# Antibody Fv mutations at a DUF503 protein interface

The target was a DUF503 domain-containing protein from the Terrabacteria group.

Target sequence: MVETTVRAIVGLLSVDLFISDALTLKDRRRVVKSLLDRLANRHNVAVADLGPDRANQATLAVTTVANEESHVHRVLDAALRLIKSEPRAVCESSSIEII

Starting Fv, numbered sequentially along each chain: VH: EVQLVQSGAEVKKPGASVKVSCKASGYTFTNYNIYWVRQAPGQGLEWIGEIDPEYSSTNFNEKFKSRATLTVDTSTSTAYLELSSLRSEDTAVYYCARIFGPFYWGQGTLVTVSS VL: DIQMTQSPSSLSASVGDRVTITCKASQNIKDYLAWFQQKPGKAPKGLIYSADTLESGVPSRFSGSGSGTDFTLTISSLQPEDFATYYCQQLYSEPYTFGQGTKVEIK

This is the structural model for those sequences.
């Protein structure tokens, strides 16, 4: 019996944030943790805070896997829309790449 | 200075469509979502939907999903709301807004639907 | 959908009064709540975001408090320019719903 080969398509969303009113790493952590928790709870994604350890900056990574590229894009587009709705942070740049 | 400038008032008949524009200036257009809100005369605010201009990713209030279309033209930094199959209860002032604090609102566009 | 209920629907107050408006969410929205002021014939104006953070240029007599489901906007000493309708909006989960509004009128 021959198994059908399936394809996994992985997408990576990278986002650079400016956290305008963060004066401390604690202020930064509050915003970033809230975003990462909301992303992970609402979307089929894995999330990470990539640093740097500075109060007003954050680079986030968001990844998903699916069997179609269009589905990967829909999930990551929705994740980015959520990030851009965060009142305490400005999305200064973003990119989506298929790995 | 951040500004959102909307197109002028419209008068439409039932069953027609309307397309309202919202031209943004003073900031990087693709970095922020644009959302649309309406207010019928003497009534409260009703969220219609939003768009991420970078990827044209949209979400809608279910009430409008079948009749509303949100688009952008990033070359002119302009967002559009199109509402089809208009009814008299669609008579309202329509606002665009950028939702990051501080919030910025367009001046509003009155759409009147009458026979 | 998350329902937002404001109280009261309207109130009458005098210049100098302390005014309190409440907003209740049908489910936990953490601190993702904004307050807006609207005068007749004008677009809404942002006052507060993240439940308690005053927008730049908004007078310090305005303050917000609360988290979870119960939120309050307070005007510590009402001024003539504060007679308006006030709205809350949750920004936690799409669709981003508004409260029905609270009209503050001169007594």
């Amino acid at each position: 019996m021959v198994e059908t080969t399936v394809r996994a398509i992985v997408g990576l969303l990278s986002v650079d944030l400016f956290i305008s009113d963060a004066l401390t790493l604690k202020d930064r952590r509050r915003v970033v943790k809230s975003l990462l928790d909301r992303l992970a709870n609402r979307h089929n994604v894995a999330v990470a805070d990539l640093g740097p350890d500075r109060a007003n900056q954050a680079t986030l990574a968001v990844t998903t896997v699916a069997n179609e590229e269009s589905h990967v894009h829909r999930v990551l587009d929705a994740a980015l829309r959520l990030i851009k709705s965060e009142p305490r942070a400005v999305c200064e740049s973003s990119s989506i790449e298929i790995i | 200075e951040v500004q959102l400038v909307q197109s002028g008032a419209e008068v439409k008949k039932p069953g027609a469509s309307v397309k309202v524009s919202c031209k943004a200036s003073g900031y990087t257009f693709t970095n922020y979502n644009i959302y649309w809100v309406r207010q019928a005369p003497g009534q409260g605010l009703e969220w219609i939907g939003e768009i991420d201009p970078e990827y044209s990713s949209t979400n809608f209030n279910e009430k409008f999903k079948s009749r509303a279309t949100l688009t952008v033209d990033t070359s002119t930094s302009t967002a559009y709301l199109e509402l089809s199959s208009l009814r008299s209860e669609d008579t309202a002032v329509y606002y665009c807004a950028r939702i990051f604090g501080p919030f910025y609102w367009g001046q509003g566009t009155l759409v009147t639907v009458s026979s | 959908d998350i329902q937002m209920t404001q109280s009261p629907s309207s109130l009458s107050a005098s210049v100098g009064d302390r005014v309190t408006i409440t907003c209740k969410a049908s489910q936990n929205i953490k601190d993702y709540l904004a307050w807006f002021q609207q005068k007749p014939g004008k677009a809404p104006k942002g006052l507060i975001y993240s439940a308690d953070t005053l927008e730049s240029g908004v007078p310090s007599r305005f303050s917000g408090s609360g988290s979870g489901t119960d939120f309050t906007l307070t005007i510590s000493s009402l001024q003539p320019e504060d007679f308006a309708t006030y709205y809350c909006q949750q920004l936690y989960s799409e669709p981003y719903t508004f409260g029905q509004g609270t009209k503050v009128e001169i007594k």

All structures and binding effects described here were computed, and none has been tested experimentally.

## Round 1

Two heavy-chain mutations, Y to R at position 55 and G to A at position 101, made predicted binding stronger. Y55 had packed against target D77, L80 and I96. R55 gave up I96 but added a salt bridge to D77 and a hydrogen bond to target H73, suggesting that a long, positive side chain suited this acidic spot. A101, like the glycine, only grazed target P87. This variant became the parent.

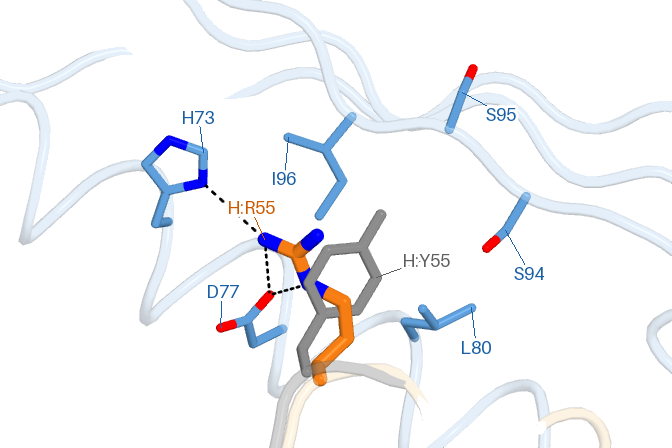
Heavy-chain Y to R at position 55 near target H73, D77, L80 and I96, with the old side chain gray, the new one orange and target residues blue. Here and below, any dashes link polar atoms that lie close in one sampled model; the text follows the consensus of the predictions, so the two can differ.

## Round 2

With light-chain D to Y at position 31 and Y to I at position 92, the modelled interaction got much weaker. No reliable binding orientation emerged. In the parent, D31 formed a salt bridge with target R88, and Y92 lay against target R38 and R42. Losing either the charge or the ring beside these arginines could have been responsible.

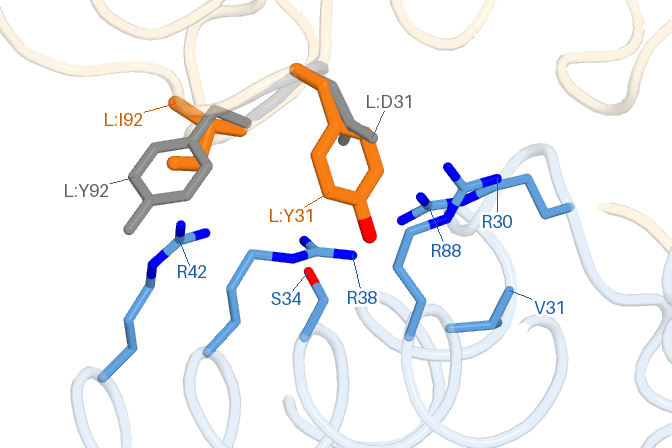
Light-chain D to Y at position 31 and Y to I at position 92, overlaid on the parent's pose with target R38, R42 and R88.

## Round 3

Heavy-chain T to S at position 30 and N to S at position 59, plus light-chain Y to V at position 92, gave weaker predicted binding. The serines changed little locally. V92 kept a backbone hydrogen bond to target R38 but lost the one to R42 and the packing on both. The heavy-chain E50 salt bridge to target R81 and R55 hydrogen bond to target H73 also disappeared.

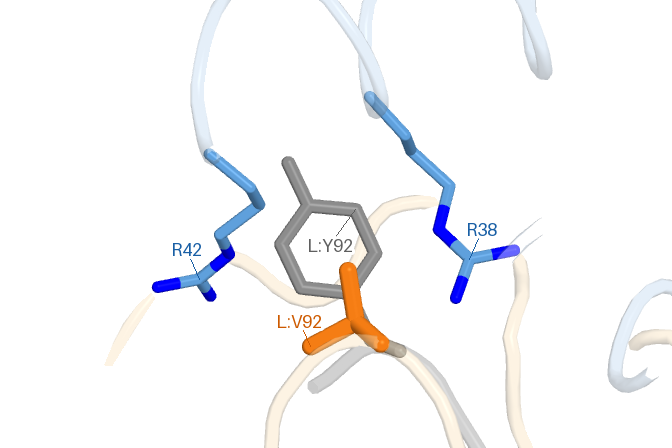
Light-chain Y to V at position 92 beside target R38 and R42.

## Round 4

Predicted binding was weaker after heavy-chain S to T at position 57 and light-chain Y to K at position 49. T57 preserved the serine's contacts. K49 replaced a hydrogen bond to target D21 with a salt bridge but no longer covered target P87. Light-chain D52 gained a salt bridge to target R30, while heavy-chain E50 lost its bridge and R55 loosened from target H73 and D77. New charge pairs apparently did not offset these losses.

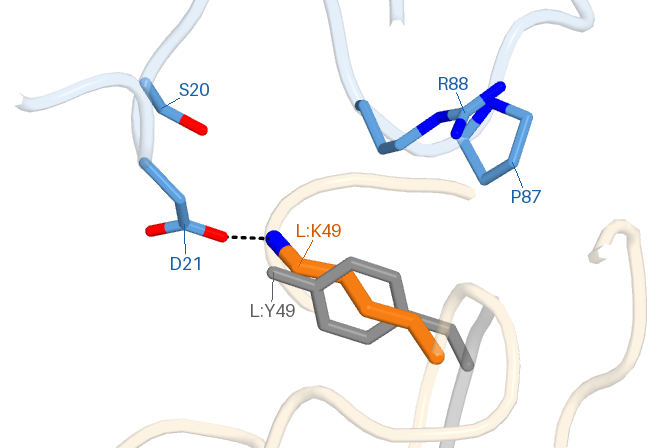
Light-chain Y to K at position 49 near target D21 and P87.

## Round 5

Changing heavy-chain Y to T at position 32 and N to H at position 33 made the modelled interaction much weaker. The complex could not be placed with confidence. Y32 had rested on target V90, while N33 hydrogen-bonded to the backbone of target R81 and packed against K84. Threonine may have been too short, or histidine poorly shaped, for these roles.

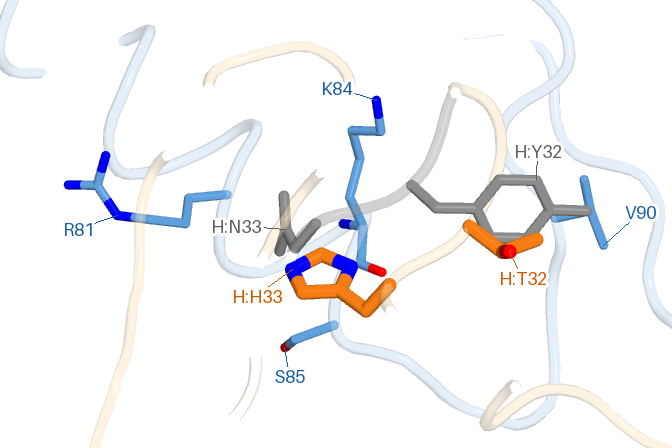
Heavy-chain Y to T at position 32 and N to H at position 33 with target R81, K84 and V90.

## Round 6

Heavy-chain N to Q at position 33 and I to P at position 99, with light-chain L to I at position 91, left predicted binding much weaker. Q33 kept the asparagine's contacts, P99 lost only marginal ones, and I91 gained packing on target P87. Heavy-chain E50 disengaged from target R81, and R55 switched its hydrogen bond from target H73 to S94. These contacts did not fully explain so large a decline.

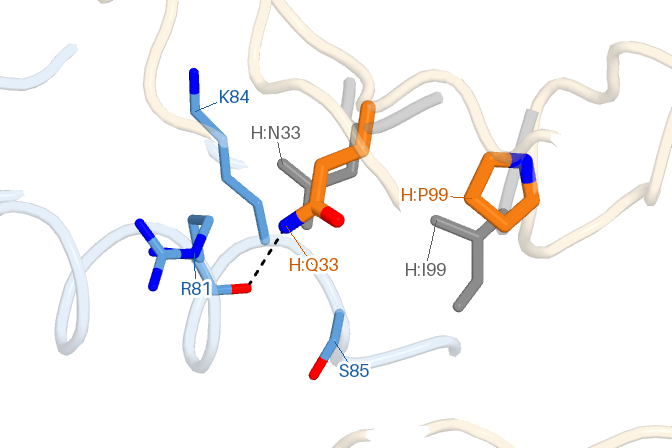
Heavy-chain N to Q at position 33 and I to P at position 99 near target R81, K84 and S85.

## Round 7

The modelled interaction got weaker with heavy-chain S to M at position 57 and light-chain Y to A at position 96. M57 packed against target D77, A78 and R81 but lacked the serine's hydrogen bond to R81. A96 lost the tyrosine's hydrogen bond to target S85, and heavy-chain R55 lost its bond to target H73. Extra packing seemed a poor exchange for these polar contacts.

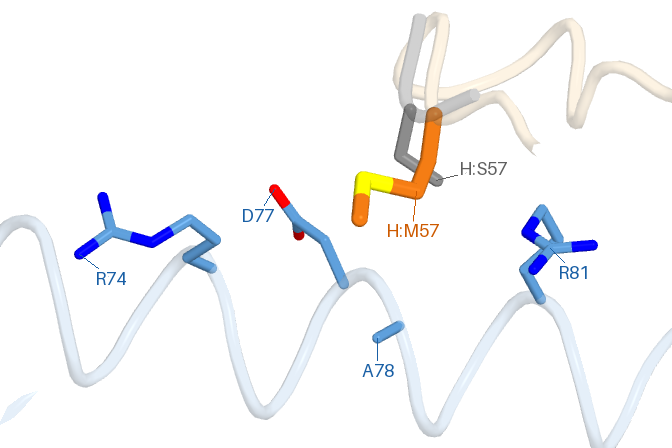
Heavy-chain S to M at position 57 beside target D77, A78 and R81.

## Round 8

Light-chain Y to F at position 92 and S to T at position 93 left predicted binding essentially unchanged. F92 retained the packing and backbone hydrogen bond to target R42 but lost both with R38. T93, like the serine, only brushed R42. The tyrosine hydroxyl appeared dispensable here, although the parent was kept.

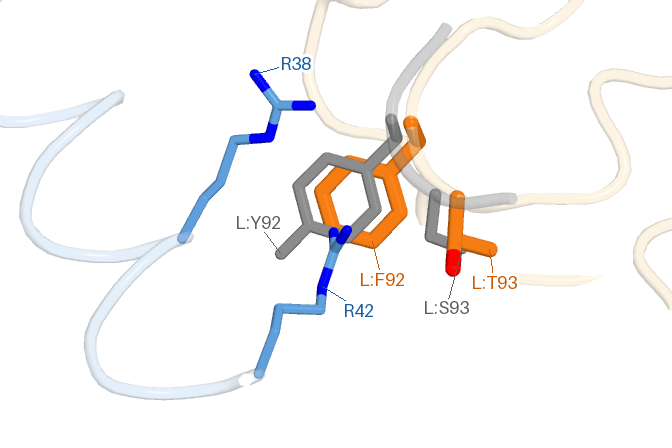
Light-chain Y to F at position 92 and S to T at position 93 with target R38 and R42.

## Round 9

Heavy-chain S to H at position 57, with light-chain Y to E at position 32 and Y to Q at position 96, produced much weaker predicted binding. The docking became uncertain. Light-chain Y32 had hydrogen-bonded to target S34, R38, E86 and R88 and packed against R38, E86 and P87. Glutamate was unlikely to reproduce that network, though the other mutations also replaced hydrogen-bonding residues.

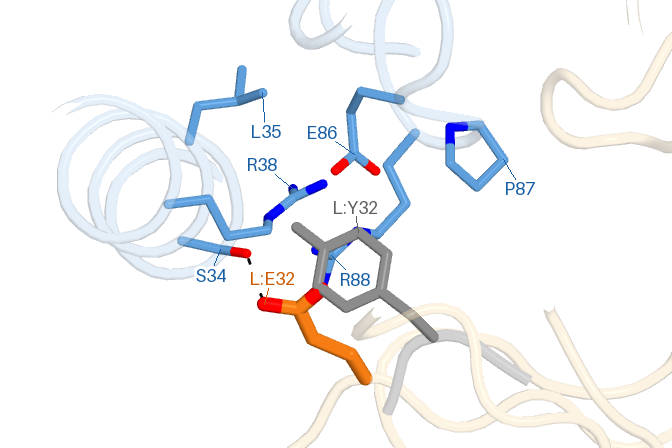
Light-chain Y to E at position 32 among target S34, R38, E86, P87 and R88.

## Round 10

After heavy-chain E to T at position 50 and D to G at position 52, plus light-chain Y to I at position 49, the modelled interaction got much weaker. The Fv shifted on the target. Removing both acids abolished their salt bridges to target R81 and K84, a plausible cause. I49 also lost the hydrogen bond to target D21 and most contact with P87.

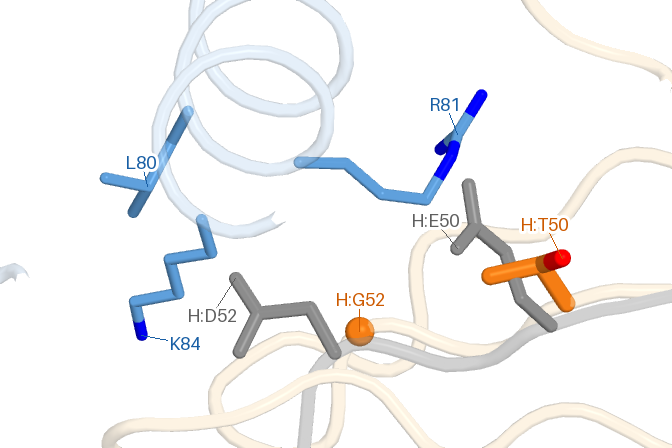
Heavy-chain E to T at position 50 and D to G at position 52 near target R81 and K84.

## Round 11

Predicted binding was much weaker with heavy-chain R to Y at position 55 and S to E at position 57, plus light-chain K to Y at position 30. No dependable complex was obtained. The reversion removed the charge paired with target D77, while E57 would have put a like charge beside that aspartate. Light-chain K30 had made only slight contact with target S34 and D37.

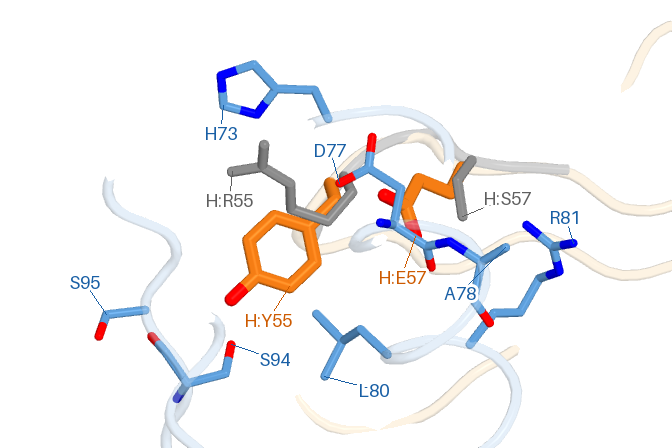
Heavy-chain R to Y at position 55 and S to E at position 57, overlaid on the parent's pose with target H73, D77 and R81.

## Round 12

Heavy-chain D to N at position 52 and light-chain Y to K at position 32 made predicted binding much weaker. The binding mode was left unresolved. Asparagine could not supply the salt bridge to target K84, and lysine would have brought positive charge near target R38 and R88. Since glutamate had also accompanied a large decline, light-chain position 32 may have needed the ring and hydroxyl more than either charge.

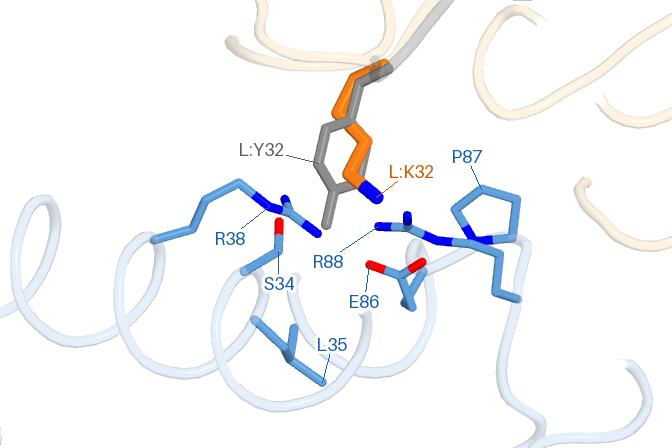
Light-chain Y to K at position 32, overlaid on the parent's pose with target S34, R38, E86 and R88.

## Round 13

The modelled interaction got much weaker with heavy-chain S to F at position 57 and light-chain S to Y at position 50. Again, the orientation was unreliable. Both serines had sat close to the target, the first against D77 and R81 and the second against R88, so aromatic rings may have crowded either site.

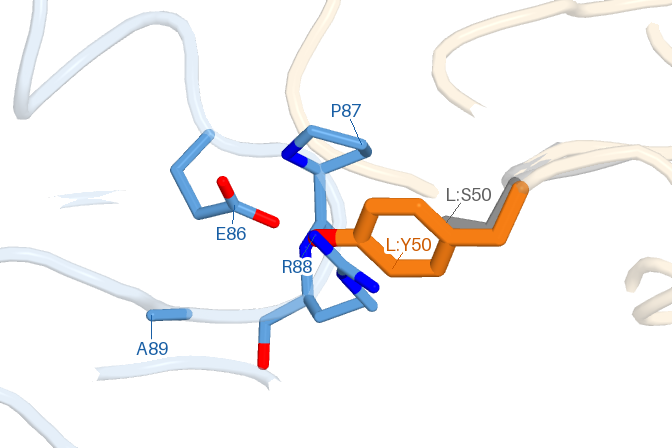
Light-chain S to Y at position 50, overlaid on the parent's pose with target P87 and R88.

## Round 14

Heavy-chain T to S at position 58 and light-chain S to T at position 50 yielded stronger predicted binding. Position 58 lost its backbone hydrogen bond to target R81. T50 kept the packing on target R88 and extended it to P87, suggesting room for one added methyl group. Both mutations were carried into the new parent.

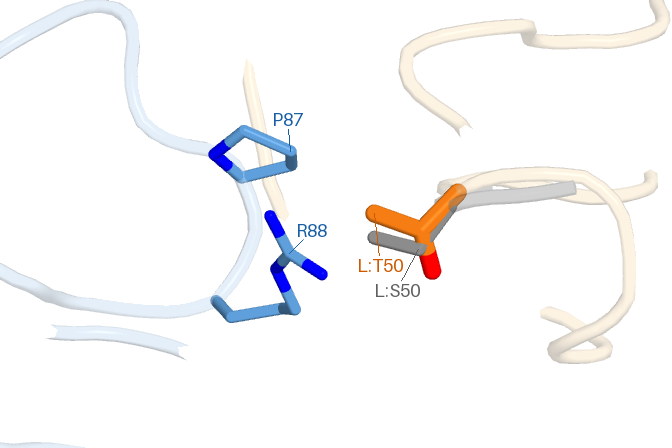
Light-chain S to T at position 50 beside target P87 and R88.

## Round 15

With heavy-chain T to I at position 30 and N to Y at position 33, predicted binding was much weaker. No convincing placement was found. T30 had bonded to target K84 through its backbone, which isoleucine could in principle also do. The bulky tyrosine, replacing N33 against target R81 and K84, was the likelier problem, though it was not tested alone.

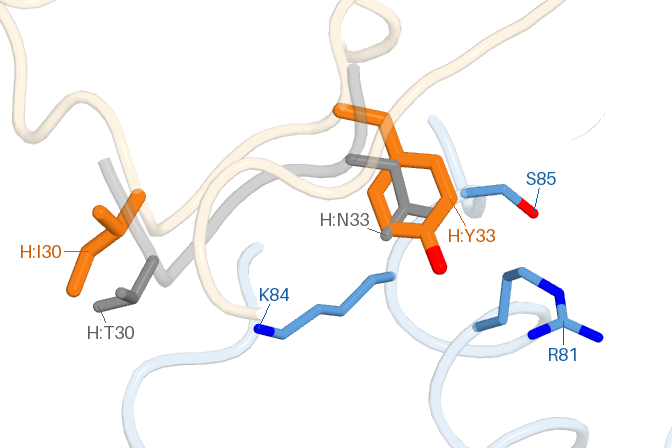
Heavy-chain T to I at position 30 and N to Y at position 33 near target R81, K84 and S85.

## Round 16

Three heavy-chain mutations, Y to I at position 35, E to D at position 50 and F to T at position 100, made the modelled interaction stronger. Position 35 had no persistent target contact either way, and D50 preserved the salt bridge to target R81. F100 had packed against target S85, E86 and P87. T100 kept only P87 but hydrogen-bonded to the target K84 backbone, perhaps a better match for this polar surface.

Light-chain S93 gained packing on target R42 as Y92 lost its backbone bond to that arginine. The variant became the parent.

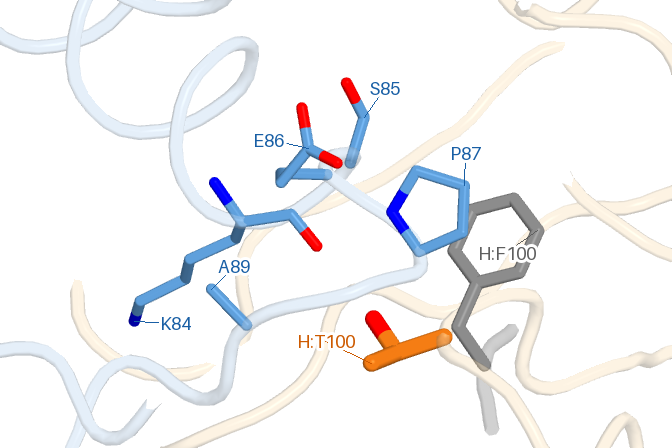
Heavy-chain F to T at position 100 near target K84, S85, E86 and P87.

## Round 17

Light-chain T to S at position 50 and L to F at position 91 gave weaker predicted binding. F91 kept the leucine's backbone hydrogen bond to target R38, and light-chain Y92 regained its bond to target R42. S50 lost the packing on target P87, consistent with a useful threonine methyl group, although the phenylalanine may also have contributed.

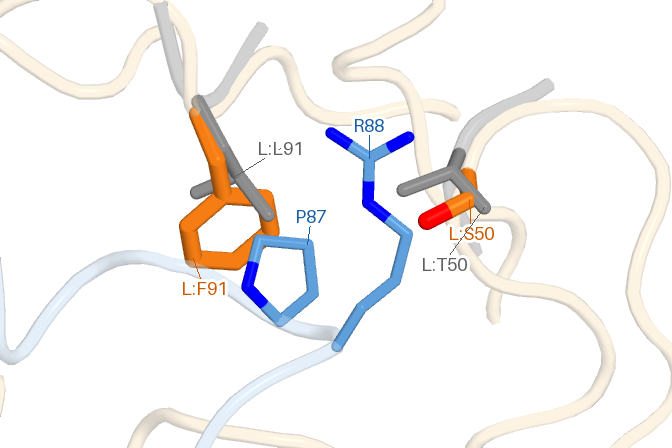
Light-chain T to S at position 50 and L to F at position 91 with target P87 and R88.

## The resulting design

The round 16 variant was best overall, with a confidently modelled interface and much stronger predicted binding than the starting Fv. It carried heavy-chain I35, D50, R55, S58, T100 and A101, and light-chain T50.

Final sequence: VH: EVQLVQSGAEVKKPGASVKVSCKASGYTFTNYNIIWVRQAPGQGLEWIGDIDPERSSSNFNEKFKSRATLTVDTSTSTAYLELSSLRSEDTAVYYCARITAPFYWGQGTLVTVSS VL: DIQMTQSPSSLSASVGDRVTITCKASQNIKDYLAWFQQKPGKAPKGLIYTADTLESGVPSRFSGSGSGTDFTLTISSLQPEDFATYYCQQLYSEPYTFGQGTKVEIK

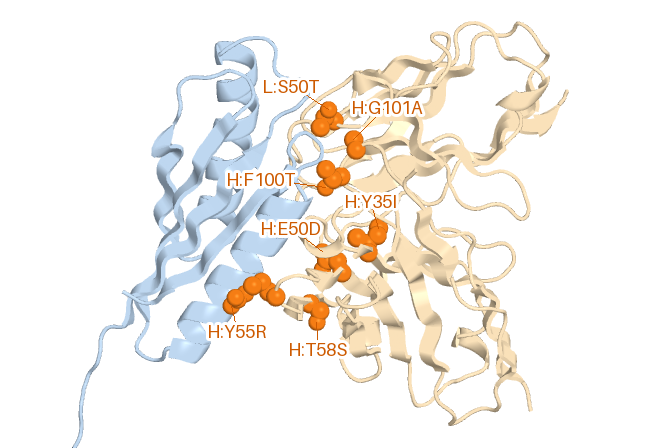
The final complex, with the target pale blue, the Fv pale orange and side chains differing from the start as orange spheres.

## What the predictions favored

Because mutations were always combined, individual preferences remained inferences. On the heavy chain, the predictions favored acids facing the target's basic helix residues: position 50 for R81, and positions 52 and 54 for K84. They also favored arginine at 55 for target D77 and H73, and compact polar residues at 33, 57 and 100.

On the light chain, they favored Y32 among target S34, R38, E86 and R88, with D31 pairing with R88. Y49 and T50 covered target P87, Y96 bonded to target S85, and an aromatic residue at 92 suited the site by target R38 and R42.

The changes to avoid were neutralizing the interface acids, putting a charge at light-chain 32, and enlarging heavy-chain N33 or S57. Every variant with one of these changes had weaker predicted binding, as did the one with a ring at light-chain 50.